The target is nicotinate-nucleotide adenylyltransferase from Anaplasma.

Target sequence: MVVGIFGGSFDPPHEGHLHVASELAKLLRLDAVWWIVTVNPQKSKSAHSLADRISMVERIISGRMDMKVMCAGSPYSYEVVTNLQKRYTQTRFVWIAGSDTLSTMHKWYRWTELCKLLPMVLLERRGYVYNVLRMPFAVYMENERVSDLKFLLKRRRGWSIVRWKVCAASSTQIRRSAHQSA

Starting nanobody, numbered sequentially along the chain: QVQLVETGGGLVQPGGSLRLSCTASGFTIYKYSMNWVRQAPGKGLEWLSGIPAMIDVTYYVDSVKGRFTISRDNAKNTLYLQMNSLQPDDTAVYFCARSFFFVRGSLDRFDYWGQGTQVTVSS

Predicted complex (target, then binder):
């Protein structure tokens, strides 16, 4: 069983989040995606409550039998992952996110160790992968970057970034087919 | 060294009320999701109610909404379940349980359980 971990504040959650989770679930052939809603004290001053954010994620993923909402006793992705691996010893986890997280990942608690615990896959939606590869995490963790997703998942550590434009060609074909069928 | 101790069970007549307490030691209950679960005679475990870590929002299974109230006293490190309008089918052993993650209605991956307290609703 392979599960994608989609952590974030989701404040508010939006269709872009669902797009990232859905596309990576297809690409990586995930059995499930667990949305981990986290506490962010800095955002709570002007943002929705944790309870509201959980409810909004539940609405966004409504009807997706492969997705569920969770929250955790830690705001730190490193602690979330270590607690998941400790409790779900027969589940393989993959951290999934939008590539915009690269702007802040170097500030996360024990960020250099996170992609050594599990594979991480980021979706670049805007098509400018080289721009995000200049971010501090991408530069510092270059030796842990893997381009072959099958190898990344088999290796069970490292990180990869995938371009939306590869997925956009598939989405355009799906939209044409759905339009013709409807 | 993590320990959960339930108290407050007993015999009550239909329509009556009980307040269950779960005193925790070895950890701070605010930092974990806390749950109430029951097991009726000859039946499986049923998740009843929970409070996620670090927020004061409460969740209930539909069958107890409006009758049961979960609450948490962080200063006393104690979880409560106020049970009102009790009926014979509420007869069960009631457990408090800790989880690191919270998923509404899930019994998955509770890492510590109390020993339980018996609640019997009978005339």
């Amino acid at each position: 069983m392979v599960v994608g971990i989609f952590g974030g504040s989701f404040d508010p959650p939006h269709e872009g989040h669902l797009h990232v989770a859905s596309e990576l679930a297809k690409l990586l052939r995930l059995d499930a995606v667990w949305w981990i809603v986290t506490v962010n004290p800095q955002k709570s001053k002007s943002a929705h409550s944790l309870a509201d954010r959980i409810s909004m994620v539940e609405r966004i993923i409504s009807g997706r039998m492969d997705m569920k909402v969770m929250c955790a006793g830690s705001p730190y992705s490193y602690e979330v992952v270590t607690n998941l691996q400790k409790r779900y010893t027969q589940t393989r986890f993959v951290w999934i996110a939008g590539s915009d997280t690269l702007s802040t990942m170097h500030k996360w608690y024990r960020w250099t160790e996170l992609c050594k615990l599990l594979p991480m896959v980021l979706l670049e939606r805007r098509g400018y992968v080289y721009n995000v590869l200049r971010m501090p995490f991408a530069v510092y963790m270059e030796n842990e970057r893997v381009s072959d997703l099958k190898f990344l998942l088999k290796r069970r550590r490292g990180w990869s970034i995938v371009r939306w434009k590869v997925c956009a060609a598939s989405s355009t074909q799906i939209r044409r087919s759905a339009h013709q069928s409807a | 060294q993590v320990q959960l101790v339930e108290t407050g069970g007993g015999l009550v007549q239909p329509g009556g009320s009980l307040r269950l307490s779960c005193t925790a030691s070895g950890f701070t209950i605010y930092k974990y999701s806390m749950n109430w679960v029951r097991q009726a005679p000859g039946k499986g475990l049923e998740w009843l109610s929970g409070i996620p870590a670090m927020i004061d929002v409460t969740y209930y299974v539909d069958s107890v909404k409006g009758r049961f109230t979960i609450s948490r006293d962080n200063a006393k490190n104690t979880l409560y379940l106020q049970m009102n309008s009790l009926q014979p089918d509420d007869t069960a052993v009631y457990f408090c349980a800790r989880s690191f993650f919270f998923v509404r209605g899930s019994l998955d991956r509770f890492d510590y359980w109390g020993q339980g307290t018996q609640v019997t609703v009978s005339s």

All structures and binding changes here come from computational predictions of each variant's interface, not from measurements.

The first mutant is Ala53Tyr, in the binder's CDR2, where the alanine only grazes target Gly73. It is predicted to bind far worse than the starting design, which remains the template. No reliable bound arrangement emerges, possibly because a large aromatic ring cannot fit so close to the target loop.

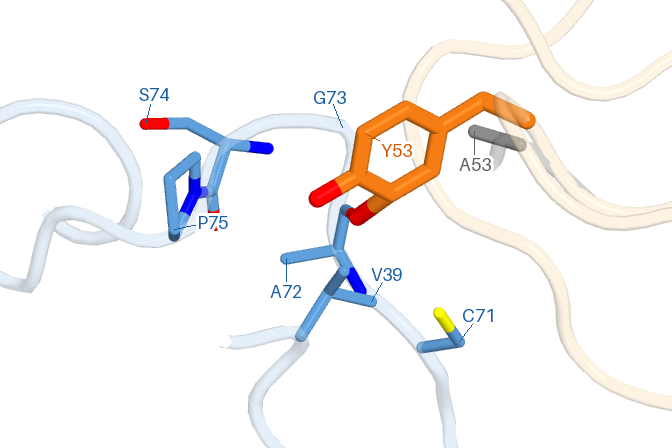
Ala53Tyr near target Val39 and Cys71 through Pro75, with the old side chain in gray, the new one in orange and target residues in blue. Dashes in these pictures mark polar contacts in a single prediction; the description keeps to bonds found in a majority of the models.

Asp111Trp replaces a CDR3 aspartate that forms a salt bridge with target Arg87. The modelled interaction gets much weaker. The binder's placement becomes uncertain, so the loss of the charge cannot be separated from the burden of accommodating a bulky indole.

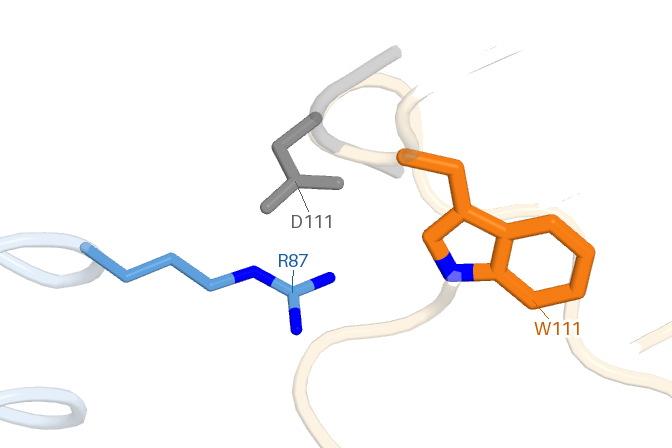
Asp111Trp beside target Arg87.

In CDR2, Pro52Met changes a proline that rests against target Cys71. Predicted affinity is far lower, and the complex has no dependable geometry. A long, flexible methionine may be a poor fit for a space occupied by a compact side chain.

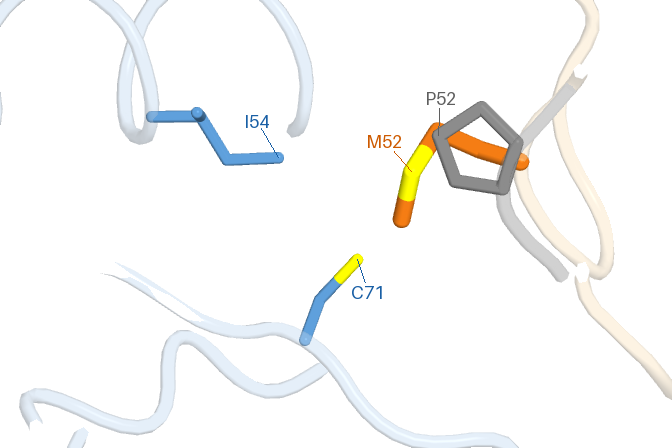
Pro52Met laid onto the template's pose, with target Ile54 and Cys71.

Arg109Asp reverses a charge in CDR3, where the arginine lies against target Arg87 and Tyr88 and hydrogen-bonds to the Arg87 backbone. This mutation is expected to reduce affinity sharply. No trustworthy contacts can be assigned to the aspartate. Its short, charged side chain plausibly offers too little nonpolar surface here and is costly to withdraw from water.

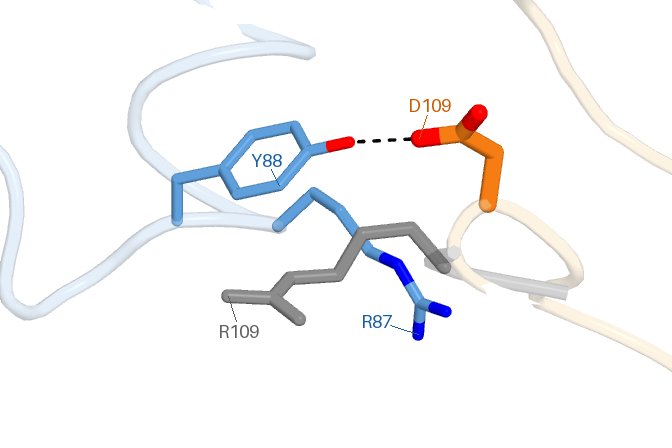
Arg109Asp with target Arg87 and Tyr88.

Ile55Glu puts an acid in place of a CDR2 isoleucine that contacts target Leu50. The mutant is predicted to bind worse and cannot be positioned with confidence. A likely difficulty is that the neighbouring leucine offers a carboxylate no polar partner.

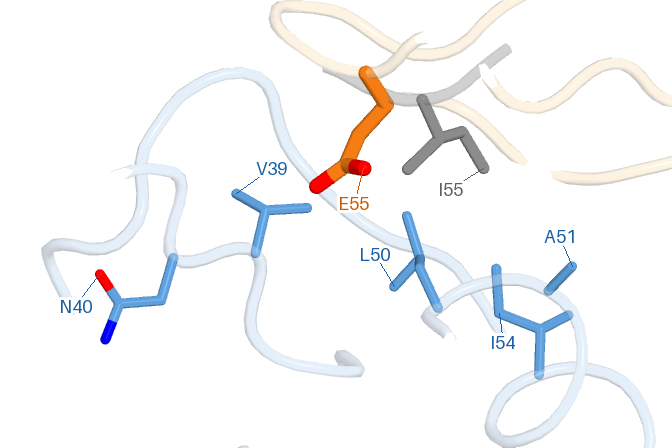
Ile55Glu among target Val39, Asn40, Leu50, Ala51 and Ile54.

Phe102Tyr adds a hydroxyl to a CDR3 residue whose main chain hydrogen-bonds to that of target Cys71. It is predicted to impair binding severely. No convincing complex results, and the known contact does not explain why, since tyrosine could make the same backbone bond.

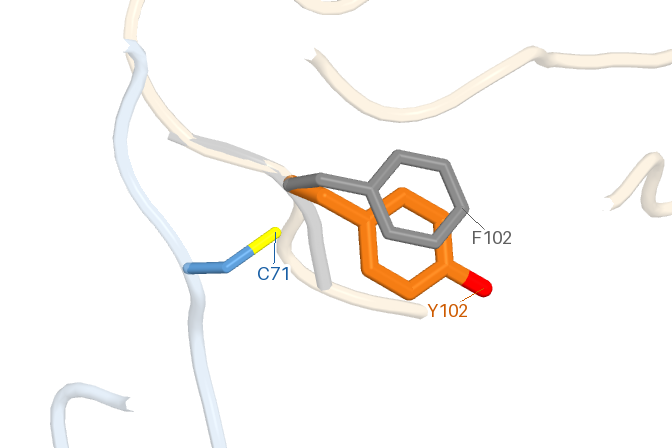
Phe102Tyr next to target Cys71.

Asp108Leu/Arg109Pro changes two adjacent CDR3 residues of the starting design. Asp108 touches and hydrogen-bonds to target Tyr88, while Arg109 engages target Arg87 and Tyr88. Predicted affinity is essentially unchanged, and the template is kept. Pro109 sits against Tyr88, Leu108 only brushes it, and binder Pro52 loses its packing with target Cys71. The two mutations could each be neutral, or their effects could cancel.

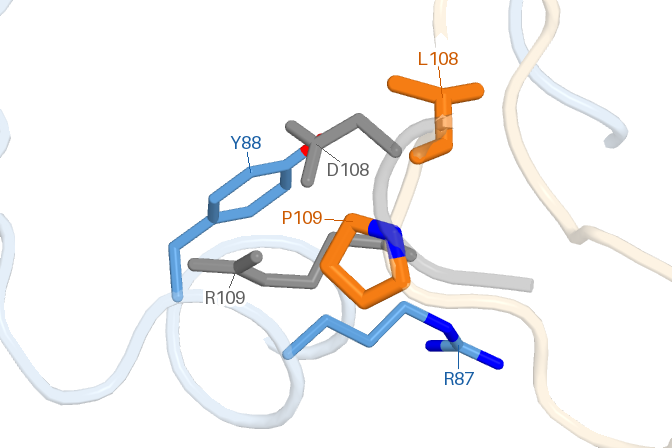
Asp108Leu/Arg109Pro with target Arg87 and Tyr88.

Arg109Pro alone removes the same arginine from target Arg87 and Tyr88 while leaving binder Asp108 in place. The modelled interaction gets stronger, and this mutant becomes the template. Pro109 and Asp108 both make backbone hydrogen bonds to Arg87, and binder Phe100 trades contact with Arg87 for target Ser74. Binder Arg98 no longer sits near the like charge of Arg87, although the Asp111 salt bridge also disappears. Proline may hold CDR3 in a better-fitting shape with less repulsion. Comparison with the double mutant indicates that Asp108Leu cancels this gain, perhaps by removing the hydrogen bond to Tyr88.

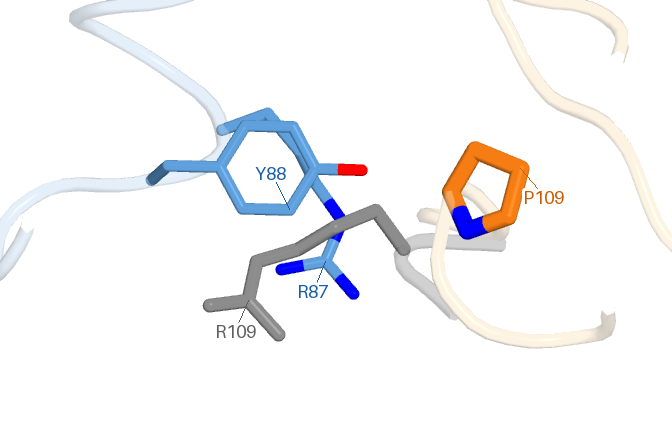
Arg109Pro beside target Arg87 and Tyr88.

Met54Leu alters a CDR2 methionine in marginal contact with target Val39 and Gly73. It is predicted to improve binding and is carried forward. Leucine settles against both residues, which suggests that its branched, less flexible side chain fits this loop surface more snugly.

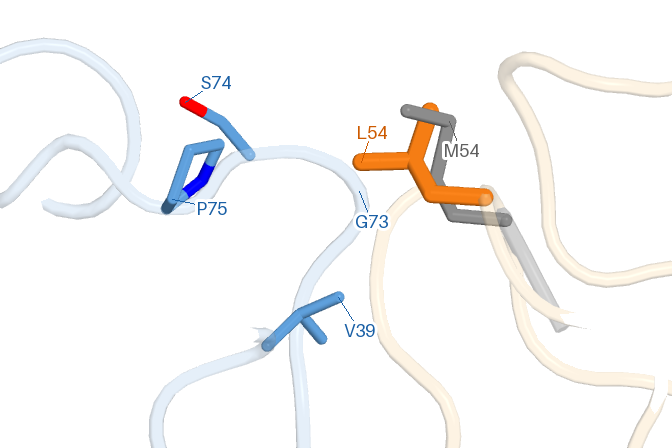
Met54Leu with target Val39, Gly73, Ser74 and Pro75.

Lys31Tyr/Pro52Ile pairs a mutation in CDR1, where the lysine skims target Gly73, with one at the CDR2 proline that meets target Cys71. Predicted affinity is higher, and both enter the template. Tyr31 remains peripheral, whereas Ile52 reaches target Leu50 as well as Cys71. Nearby, binder Leu54 gains target Ser74, binder Val57 gains Leu50, and binder Ile55 shifts from Leu50 to target Val39; binder Phe102 loses packing against Cys71. Isoleucine may supply compact hydrophobic bulk in a way methionine does not, but neither mutation is tested alone, so the credit belongs to the pair.

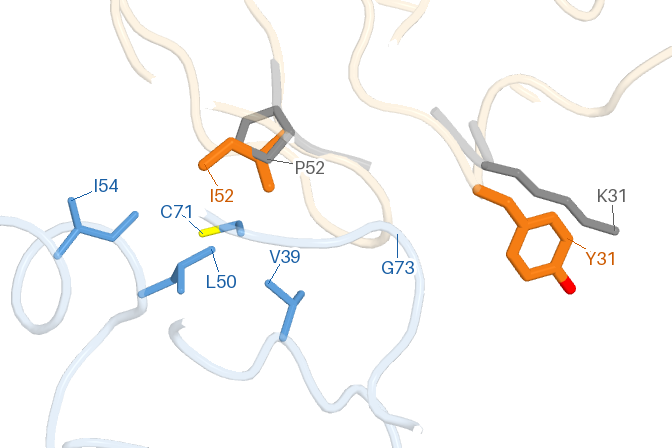
Lys31Tyr/Pro52Ile with target Val39, Leu50, Ile54, Cys71 and Gly73.

Tyr59His places a smaller, more polar ring at a CDR2 position that lightly touches Ala51 and Ile54 on a target helix. The mutant is predicted to bind much worse than the template. Histidine holds no consistent contact with the target, though binder Ile55 regains target Leu50. Tyrosine may cover the helix or support CDR2 more than its faint contacts suggest.

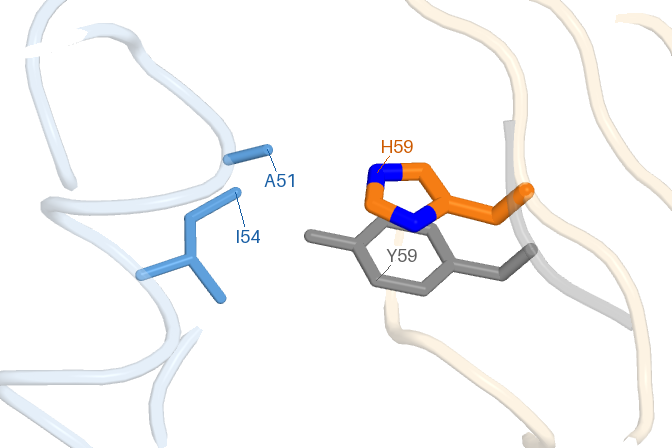
Tyr59His near target Ala51 and Ile54.

Ala53Thr enlarges the CDR2 alanine, which in this template just reaches target Val39 and Gly73. The modelled interaction becomes far weaker, so alanine stays. Threonine finds no lasting partner, binder Ile52 loses target Leu50, and binder Leu54 loses target Gly73 and Ser74. A new hydrogen bond from binder Arg104 to target Ser55 does not compensate. Together with Ala53Tyr, this suggests that position 53 must be small for its neighbours to pack well.

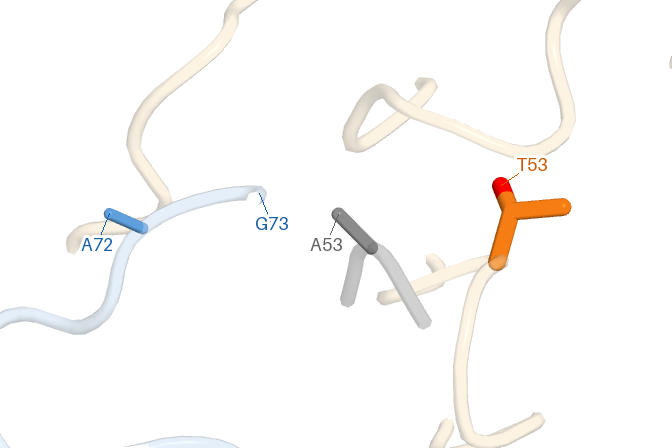
Ala53Thr beside target Ala72 and Gly73.

Tyr59Arg substitutes a long, positively charged side chain for the tyrosine bordering target Ala51 and Ile54. It is expected to reduce affinity greatly. Arginine does lie against Ala51 and hydrogen-bond to its backbone, but binder Ile52 and Leu54 lose the same contacts as with Ala53Thr. The local gain appears to come at the expense of packing elsewhere in CDR2.

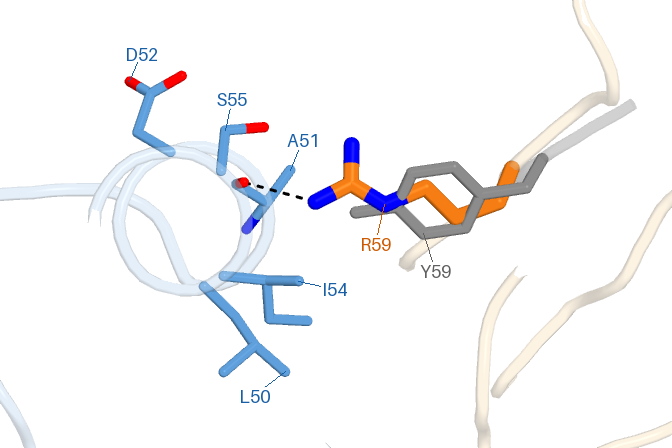
Tyr59Arg with target Leu50, Ala51, Asp52, Ile54 and Ser55.

Tyr59Asp brings a short acid to the same site, removing the ring near target Ala51 and Ile54. Predicted affinity is much lower. Aspartate makes no stable target contact, binder Ile52 leaves target Cys71, and binder Ile55 leaves target Val39. In CDR3, Phe102 gains packing with Cys71 and Arg104 bonds to target Ser55. Histidine, arginine and aspartate all fare badly here, which points to a need for tyrosine's broad ring more than for a particular charge.

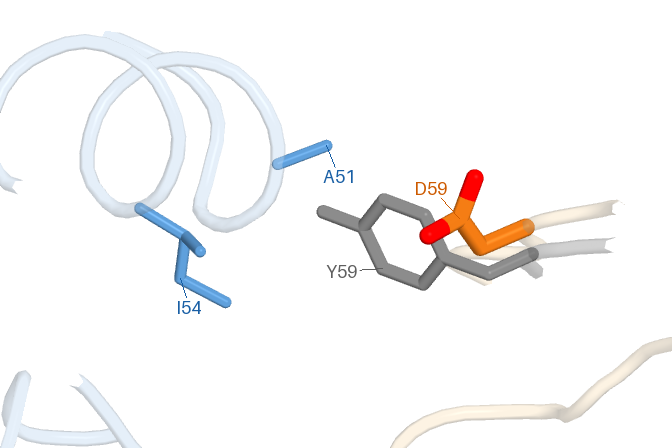
Tyr59Asp near target Ala51 and Ile54.

Phe110Arg replaces a CDR3 phenylalanine that has only glancing contact with target Arg87. This is predicted to impair binding heavily, and the template stands. The binding mode becomes uncertain. The new charge may repel Arg87, or the ring may be needed to support CDR3 from within the nanobody.

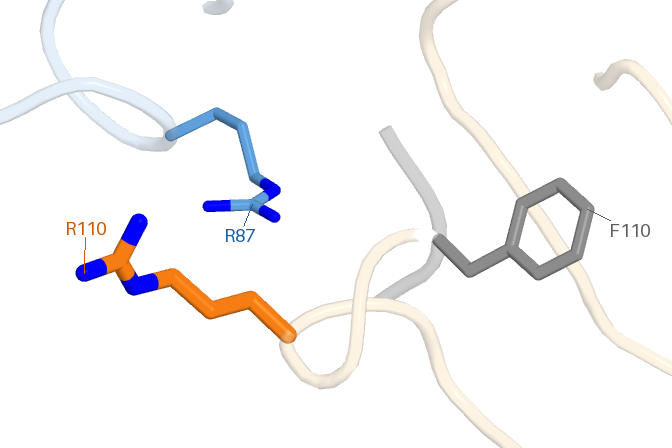
Phe110Arg laid onto the template's pose, with target Arg87.

Ile55Ser puts a small polar residue in place of the CDR2 isoleucine, which now leans on target Val39. The mutation is expected to enhance affinity and is retained. Serine only grazes target Val39 and Leu50, so its contacts do not explain the gain. Given the Ile55Glu result on the starting design, a small neutral side chain may ease crowding without bringing a charge to a nonpolar patch.

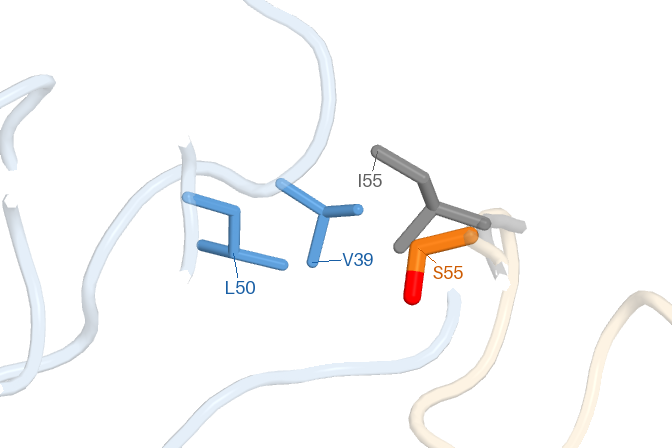
Ile55Ser with target Val39 and Leu50.

The best design overall is Lys31Tyr/Pro52Ile/Met54Leu/Ile55Ser/Arg109Pro. It is predicted to bind far better than the starting nanobody, and its interface is modelled with confidence.

Final sequence: QVQLVETGGGLVQPGGSLRLSCTASGFTIYYYSMNWVRQAPGKGLEWLSGIIALSDVTYYVDSVKGRFTISRDNAKNTLYLQMNSLQPDDTAVYFCARSFFFVRGSLDPFDYWGQGTQVTVSS

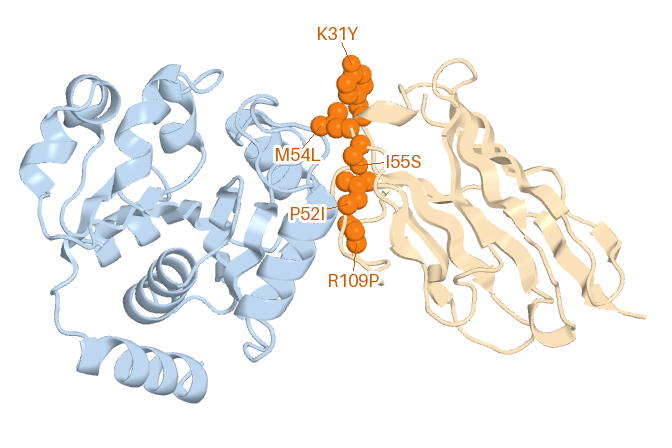
The whole final complex, with the target in pale blue, the binder in pale orange and side chains that differ from the start as orange spheres.

The predictions favor a binder whose CDR3 lays hydrophobic side chains along target Met70 through Ser74 and pairs with the backbone there. Binder Phe100 and Phe102 make main-chain hydrogen bonds to target Gly73 and Cys71, respectively. Binder Phe101 covers target Met70, Ala72, Asn83 and Leu84, and binder Val103 meets target Lys68 and Met70. Polar contacts flank this core: binder Arg104 forms a salt bridge with target Glu58, and binder Asp108, best followed by proline at 109, hydrogen-bonds to target Arg87 and Tyr88. Positions 100, 101, 103 and 104 are never varied, so their importance rests on modelled contacts alone.

In CDR2, the predictions favor branched hydrophobic residues, with Ile52 against target Leu50 and Cys71, Leu54 against target Val39 and Gly73, and the unvaried Val57 against target Leu50 and Ala51. They also prefer alanine at 53, a small neutral residue at 55, and tyrosine at 59, which rests on target Ile54 in the final complex. They disfavor larger residues at binder position 53, methionine at 52, acids at 55 or 109, leucine at 108 and tryptophan at 111. Binder Tyr59, Phe102 and Phe110 are best preserved: even where an aromatic ring makes little direct contact, every replacement tried is predicted to weaken binding greatly.